# Reading the interface of a minibinder, mutation by mutation

The starting design is a 64-residue minibinder that lays two helices and its N-terminal loop against a mycothiol-dependent maleylpyruvate isomerase metal-binding domain-containing protein from Actinomycetes.

Target sequence: MVDTHSRRPVEIWPLVHAERAALATDVMHLTDEQWSTRSLCSDLSVREVLAHLTAGANLNGLRWFAGVVRCRFDFDKQVAMRLAEQLGDAPAETLDRFRRAVASKSKPPLPVIAMLGETIVHGEDIRHPLGIRHDSPIATLTRIAEYYRSTDQVVVAKTRVKGLRLVATDGPFTSGEGPLVSGRTLALIMAMTGRTRFCDELHGDGVPTLRDRSPAHDTSTPK

Starting binder: MFSISEEEFNFLMDEAEDYFENGDYKNFFFTIIYIFMMVAREREISPEGDELYERLIRFVRRLL

Structure prediction before any mutation:
Amino acid sequence: MVDTHSRRPVEIWPLVHAERAALATDVMHLTDEQWSTRSLCSDLSVREVLAHLTAGANLNGLRWFAGVVRCRFDFDKQVAMRLAEQLGDAPAETLDRFRRAVASKSKPPLPVIAMLGETIVHGEDIRHPLGIRHDSPIATLTRIAEYYRSTDQVVVAKTRVKGLRLVATDGPFTSGEGPLVSGRTLALIMAMTGRTRFCDELHGDGVPTLRDRSPAHDTSTPK
Amino acid sequence: MFSISEEEFNFLMDEAEDYFENGDYKNFFFTIIYIFMMVAREREISPEGDELYERLIRFVRRLL
Repeated sequence: MVDTHSRRPVEIWPLVHAERAALATDVMHLTDEQWSTRSLCSDLSVREVLAHLTAGANLNGLRWFAGVVRCRFDFDKQVAMRLAEQLGDAPAETLDRFRRAVASKSKPPLPVIAMLGETIVHGEDIRHPLGIRHDSPIATLTRIAEYYRSTDQVVVAKTRVKGLRLVATDGPFTSGEGPLVSGRTLALIMAMTGRTRFCDELHGDGVPTLRDRSPAHDTSTPK
Repeated sequence: MFSISEEEFNFLMDEAEDYFENGDYKNFFFTIIYIFMMVAREREISPEGDELYERLIRFVRRLL
């Protein structure tokens, strides 16, 4: 019997590509004002978050490690450098670069599940301020929630939810013990990755604790 | 960067094995180096890092 949570890249890449394609469609017709809108990610604009996703899709192991050396092990500096490389001269070029990267299997030496999480989380960093709705499959969201509960590499999610009991209301995700934090799987993911406004959608005695552990900074955005 | 958990390690190890089986030795190499770097950091803060290190070494020896 095959594990329903297979870690194999061949089973995860289609999910990444589907989420990238959906995002490309959602941002295809943005106005210049919408591109300049502040995202949920630190001080980055919607345009800058899209450039950041493109940067990850165009890196490989060699370039990532070379960047570590070039930036003297300042990982946030490399993130900023790679974002700047993909921004382009205008929003149309930013979008074009992202569209060309949709099917890419290039990545930093992080696991493929991290690319899926980046696409979904930063996808929502873009969509939420613009009022755009996107419904990722619950199975996909569950997989990245389970990954994030166990990691601080990309986002400080494991540390942020320590001592809390997370329960999804729209799927099977549960995590931890302690004061309850309950709500939609996506809202749990966004809150555990530091997007504190999603705590407004969450319920339980643990919500004030989770809110107070902000702001979070993931490795994909400088702060 | 923070420490590596067992679940993250398992993801990366499965990925490394897949690269090796498919002949993608460049990605295999960089994945192994990354795991080594993260496990070395975990060993500084947790005895669990020693177990992960032993698993990494056994995996590499099995392939080479």

On the binder's first helix, Glu8 hydrogen-bonds to target Thr151, Phe11 and Leu12 rest against target Pro111, and Asp14 and Glu15 form salt bridges with target Arg7 and Lys107, respectively. On the second helix, Phe30, Ile33, Tyr34 and Met37 cover a hydrophobic patch around target Trp64 and Phe65.

Every structure and binding outcome here is a computed prediction, not a measurement. Each candidate is built from and compared with the parent sequence, meaning the best design so far. Residues belong to the binder unless marked as the target's.

## 1. Phe11→Leu and Glu15→Ile

With Phe11→Leu and Glu15→Ile in place, predicted binding falls. In the parent, Phe11 sits among target Arg7, Pro111, Ile113 and Tyr147, while Glu15 pairs with target Lys107 and hydrogen-bonds to the backbone of target Val112. Leucine stays hydrophobic, but isoleucine can make neither polar interaction. The variant has no reliable pose, so that explanation is an inference.

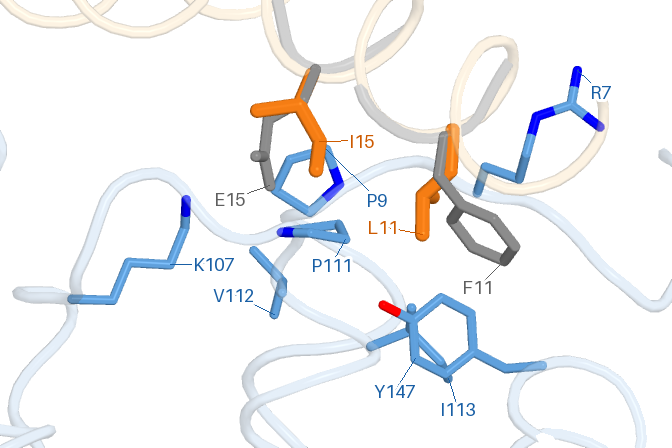
Phe11→Leu and Glu15→Ile on the parent's pose near target Lys107, Pro111 and Tyr147, with old side chains gray, new ones orange and target residues blue. The close-ups each come from a single predicted structure, whose polar contacts are dashed; the description keeps to bonds found in a majority of the models.

## 2. Ser5→Asp

Once Ser5→Asp is made, binding is expected to decrease relative to the parent sequence. Ser5 lies in the N-terminal loop and only grazes target Ser150. A charged group may be harder to accommodate there than a small hydroxyl, but the aspartate cannot be placed with confidence, and so light a contact explains little.

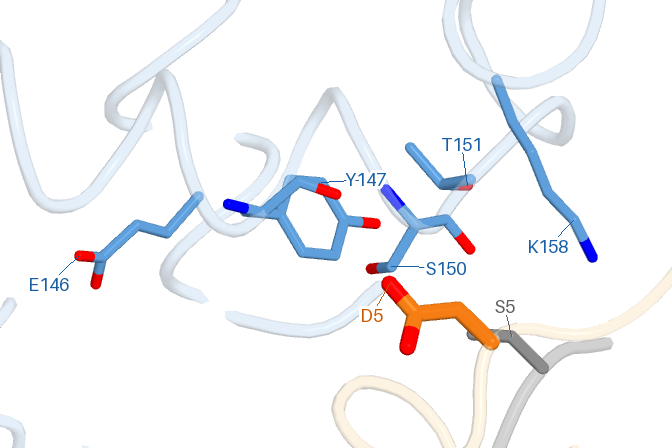
Ser5→Asp on the parent's pose near target Glu146, Ser150 and Lys158.

## 3. Phe2→Asn and Glu7→Arg

According to the prediction, the variant carrying Phe2→Asn and Glu7→Arg binds worse than the parent sequence. Phe2 in the loop leans on target Val156, and Glu7 on the first helix meets target Ser150. One mutation removes a hydrophobic ring and the other reverses a charge. Without a dependable model of the new complex, either could be responsible.

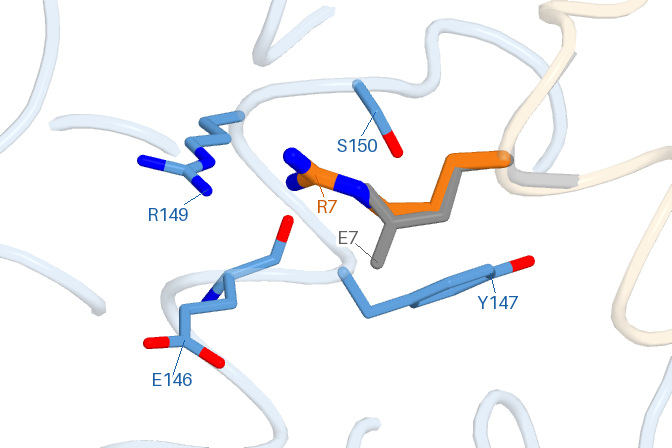
Glu7→Arg on the parent's pose near target Glu146, Arg149 and Ser150.

## 4. Glu15→Gln and Phe30→Asn

Introduced together, Glu15→Gln and Phe30→Asn give a lower predicted affinity. Glutamine can still hydrogen-bond but lacks the charge to pair with target Lys107. Phe30 covers target Gly61, Leu62 and Phe65, a nonpolar surface that probably suits a small amide poorly. Both losses are plausible, though the variant's own contacts are uncertain.

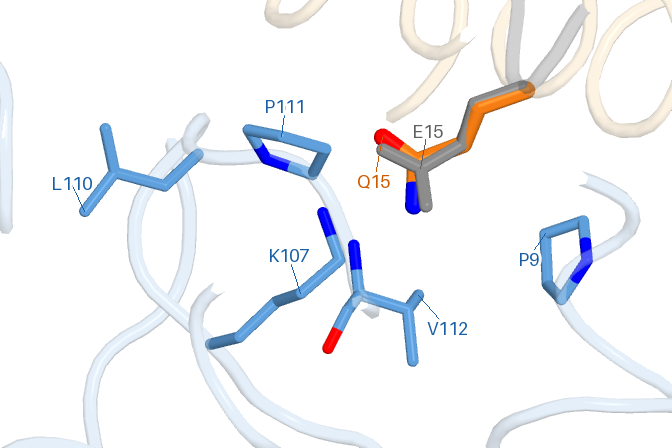
Glu15→Gln on the parent's pose near target Pro9, Lys107 and Val112.

## 5. Glu7→Pro, Glu8→Arg and Met38→Ile

Owing to Glu7→Pro, Glu8→Arg and Met38→Ile, the complex is predicted to weaken, and no clear pose emerges. Proline may disturb the first helix beside target Ser150, while arginine puts a long cation where Glu8 hydrogen-bonds to target Thr151. Met38 on the second helix has no consistent target contact, so any effect there is probably indirect.

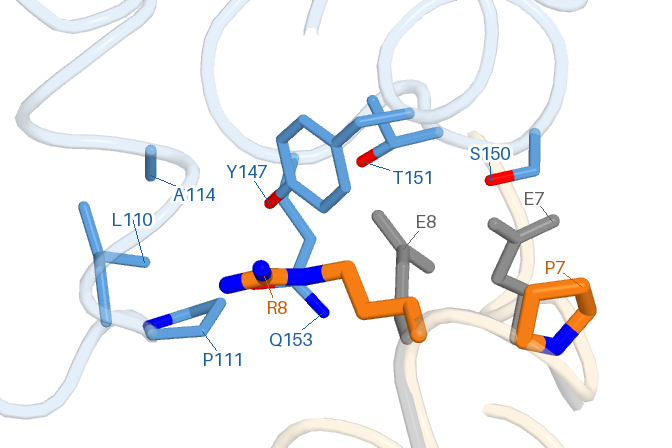
Glu7→Pro and Glu8→Arg on the parent's pose near target Ser150, Thr151 and Gln153.

## 6. Ile4→Leu and Phe30→Tyr

With Ile4→Leu and Phe30→Tyr in place, computed binding falls. Ile4 in the loop only brushes target Gln153, whereas Phe30 lies directly on the hydrophobic patch. Tyrosine's hydroxyl might crowd target Gly61 or be buried without a partner. The new pose is unresolved, however, and the loop mutation may contribute.

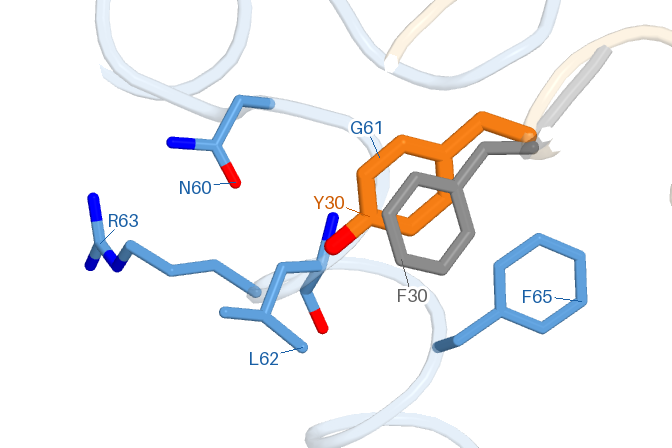
Phe30→Tyr on the parent's pose near target Gly61, Leu62 and Phe65.

## 7. Glu8→Lys and Phe11→Tyr

Once Glu8→Lys and Phe11→Tyr are introduced, binding is expected to decrease. Lysine cannot accept a hydrogen bond from target Thr151 as glutamate can, and tyrosine adds length and polarity near target Pro111 and Ile113. Neither new side chain is reliably placed. Alongside candidate 5, this suggests that positive charge suits position 8 poorly, although neither variant isolates it.

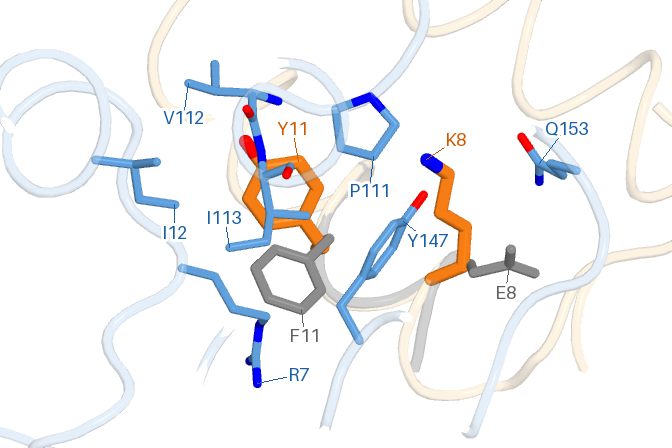
Glu8→Lys and Phe11→Tyr on the parent's pose near target Pro111, Ile113 and Gln153.

## 8. Ser3→Thr and Phe11→Leu

According to the prediction, the variant with Ser3→Thr and Phe11→Leu binds better than the parent sequence, and both mutations carry forward. Thr3 grazes target Gln153 just as serine does. Leu11 keeps the contacts with target Arg7, Pro111 and Tyr147 but no longer reaches target Ile113, and Asp14 loses its packing and salt bridge with target Arg7.

Those losses do not explain a gain, though leucine may simply fit more comfortably. Since candidate 1 also contains Leu11, Glu15→Ile now looks like the likelier problem there.

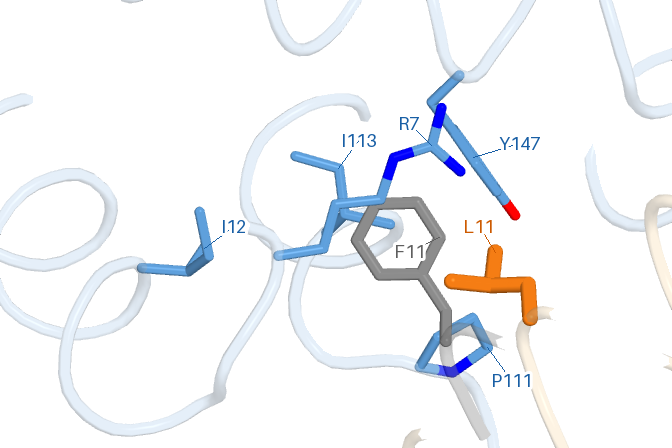
Phe11→Leu among target Arg7, Pro111, Ile113 and Tyr147.

## 9. Tyr34→Ala

Introduced alone, Tyr34→Ala leaves predicted affinity about the same, so the parent keeps tyrosine. Tyr34 lies against target Trp64, Pro109 and Leu110 and hydrogen-bonds to target Gln153. Alanine retains only the proline contact, and Met37 also comes away from target Trp64. The ring apparently adds less net benefit than its contacts suggest.

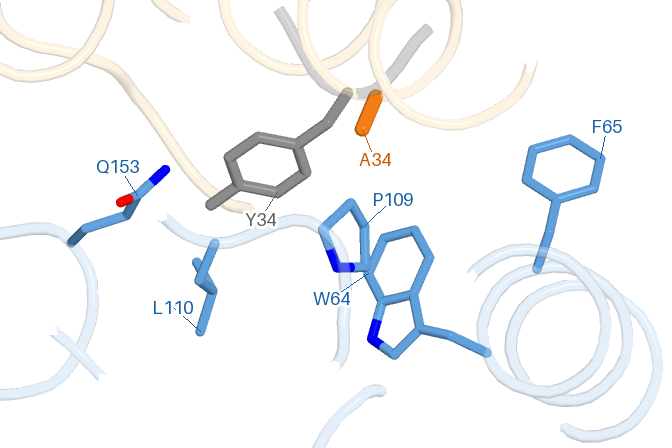
Tyr34→Ala beside target Trp64, Pro109, Leu110 and Gln153.

## 10. Thr3→Asp, Phe30→Ser and Tyr34→Phe

Owing to Thr3→Asp, Phe30→Ser and Tyr34→Phe, the modelled complex weakens. Asp3 gains a hydrogen bond from its backbone to target Gln153. Phe34 loses tyrosine's hydrogen bond but keeps its packing and adds target Phe65, while Met37 loses target Trp64. Ser30 touches only target Gly61, giving up target Leu62 and Phe65. Because candidate 9 tolerates a larger loss at position 34, Ser30 is the leading suspect.

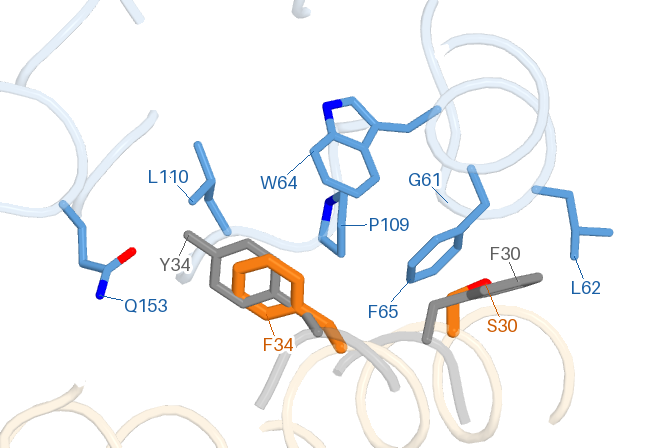
Phe30→Ser and Tyr34→Phe beside target Gly61, Leu62, Trp64 and Phe65.

## 11. Glu8→Tyr and Tyr19→Phe

With Glu8→Tyr and Tyr19→Phe in place, predicted binding falls sharply. In the current parent, Glu8 hydrogen-bonds to target Thr151 and the backbone of target Asp152 and Gln153, a network that a bulky ring is unlikely to reproduce. Tyr19, further along the first helix, rests on target Pro9 and hydrogen-bonds to target Lys107, and phenylalanine lacks its hydroxyl. Both polar anchors may be lost, although there is no trustworthy pose to check.

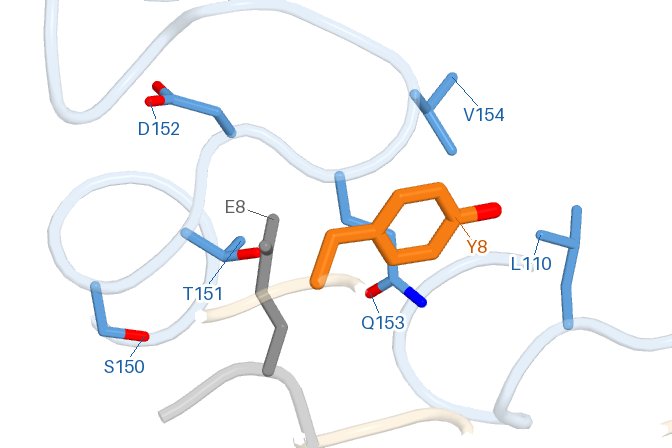
Glu8→Tyr beside target Thr151, Asp152 and Gln153.

## 12. Tyr34→Ile and Arg41→Tyr

Once Tyr34→Ile and Arg41→Tyr are made, binding is expected to drop far below that of the parent sequence, and the pose becomes uncertain. Losing the ring against target Trp64 seems an insufficient reason, since alanine is tolerated. The β-branched isoleucine may fit badly, or replacing Arg41, which has no stable target contact, may disturb the second helix or its surroundings.

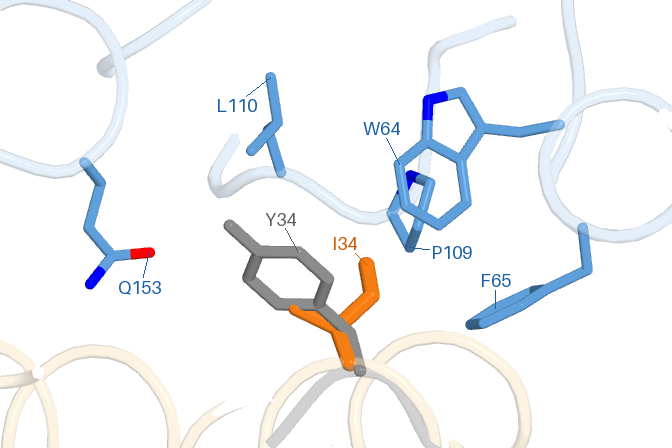
Tyr34→Ile on the parent's pose near target Trp64, Pro109 and Leu110.

## 13. Phe2→Asn and Glu15→Gln

According to the prediction, the variant with Phe2→Asn and Glu15→Gln binds far worse than the parent sequence. In this parent, Phe2 only skims target Gln153, while Glu15 contacts target Pro9 and Pro111 and hydrogen-bonds to the backbone of target Val112. A neutral amide may be a poorer partner there. Still, the variant cannot be positioned reliably, and each mutation also appears in an earlier unfavorable pair.

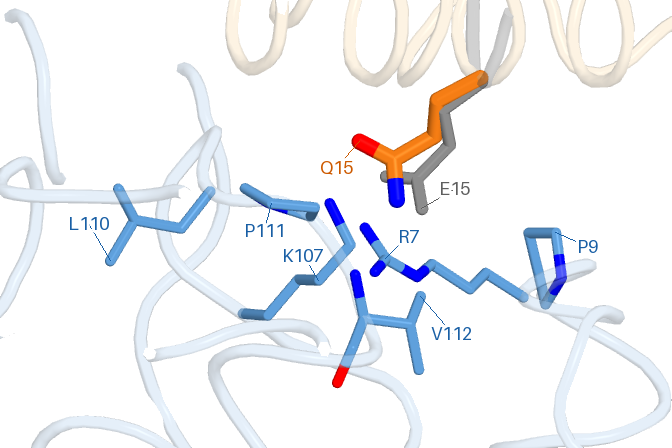
Glu15→Gln on the parent's pose near target Pro9, Pro111 and Val112.

## 14. Ile33→Leu

Introduced into the binder, Ile33→Leu improves predicted affinity and joins the parent sequence. Both side chains reach from the second helix to target Phe65, so the partner is unchanged. Leucine branches further from the backbone and generally favors helices more, which may improve the fit against the ring or steady the helix. Here the credit belongs to a single mutation.

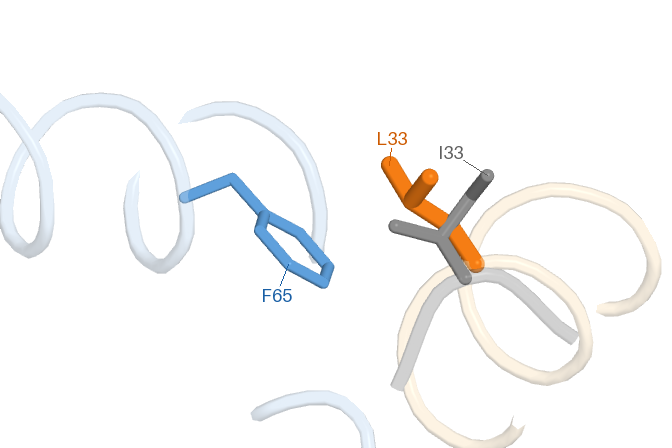
Ile33→Leu beside target Phe65.

## 15. Phe2→Gly and Glu8→Asp

Owing to Phe2→Gly and Glu8→Asp, the modelled complex strengthens, and both are kept. Gly2 replaces a glancing contact with a backbone-to-backbone hydrogen bond to target Gln153. Asp8 keeps the hydrogen bond to target Thr151 and the nearby packing, but loses glutamate's bonds to the target backbone. Met1 also settles against target Phe75, and Tyr34 against target Gln153. Flexible glycine and a shorter acid may together let the binder's loop approach more closely.

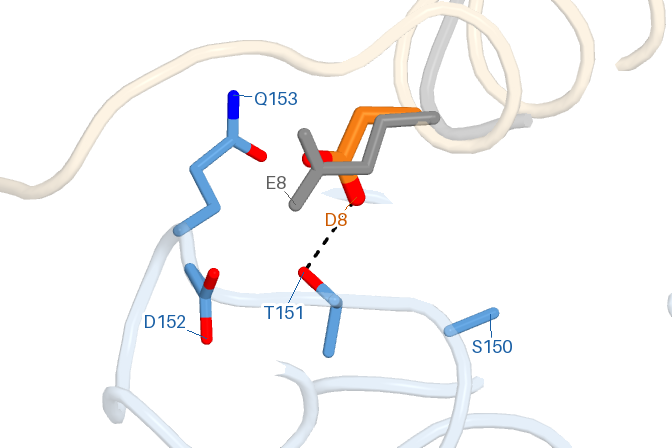
Glu8→Asp beside target Thr151, Asp152 and Gln153.

## 16. Thr3→Ser, Phe9→Leu and Glu21→Asn

With Thr3→Ser, Phe9→Leu and Glu21→Asn in place, predicted binding rises, and all three are kept. Position 3 grazes target Asp152 and Gln153 either way, and positions 9 and 21 on the first helix have no persistent target contact before or after. Elsewhere, the Gly2 backbone gains a further hydrogen bond to target Gln153, Met37 meets target Phe65, and Tyr34 loses its packing against target Gln153. The benefit seems indirect and cannot be assigned to one mutation.

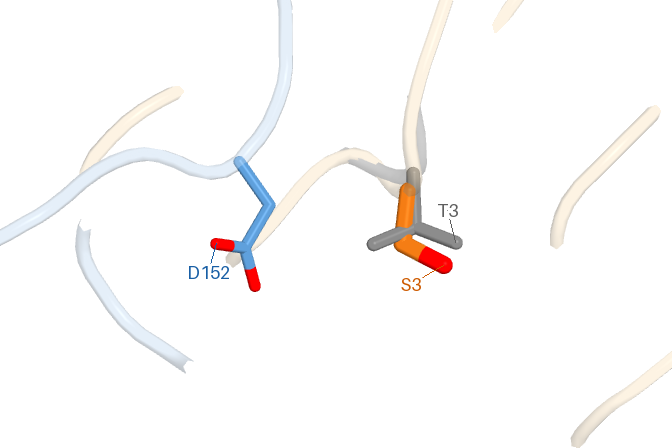
Thr3→Ser beside target Asp152.

## The resulting design

Candidate 16 is the best overall, with a confidently modelled interface and far better predicted binding than the start.

Final binder: MGSISEEDLNLLMDEAEDYFNNGDYKNFFFTILYIFMMVAREREISPEGDELYERLIRFVRRLL

It carries Phe2→Gly, Glu8→Asp, Phe9→Leu, Phe11→Leu, Glu21→Asn and Ile33→Leu, with position 3 back at serine.

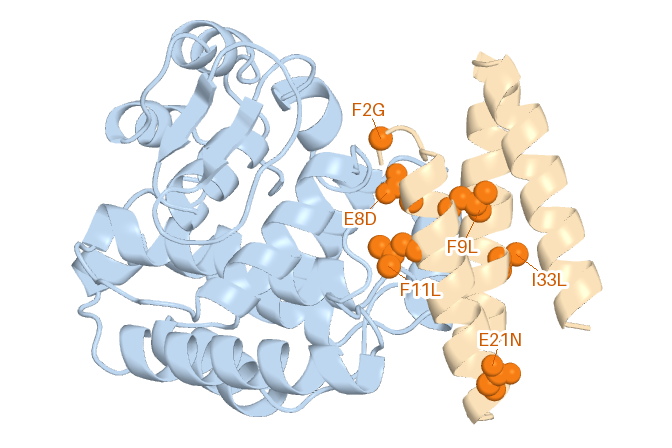
The whole final complex, with the target pale blue, the binder pale orange and side chains that differ from the start as orange spheres.

## What this target wants from a binder

On the first helix, the predictions favor a hydrophobic center flanked by polar anchors. Leu11 and Leu12 cover target Pro111. On one side, an acid at position 8 engages target Thr151. On the other, Glu15 meets target Lys107 and the backbone of target Val112, and Tyr19 hydrogen-bonds to the same lysine. In the final model, Glu7 and Asp18 add salt bridges to target Lys158 and Arg8, respectively.

On the second helix, they favor nonpolar side chains around target Phe65: phenylalanine at 30 and leucine at 33, supported by Met37. Position 34 accepts tyrosine or alanine. In the loop, the favored design has small residues, with Gly2 offering its backbone to target Gln153 and Ser5 hydrogen-bonding to the backbone of target Ser150.

The predictions argue directly against aspartate at 5. The other warnings come from combined mutations and are less certain: avoid positive or aromatic side chains at 8, loss of the charge at 15, polar replacements at 30, asparagine at 2, and isoleucine at 34 together with tyrosine at 41.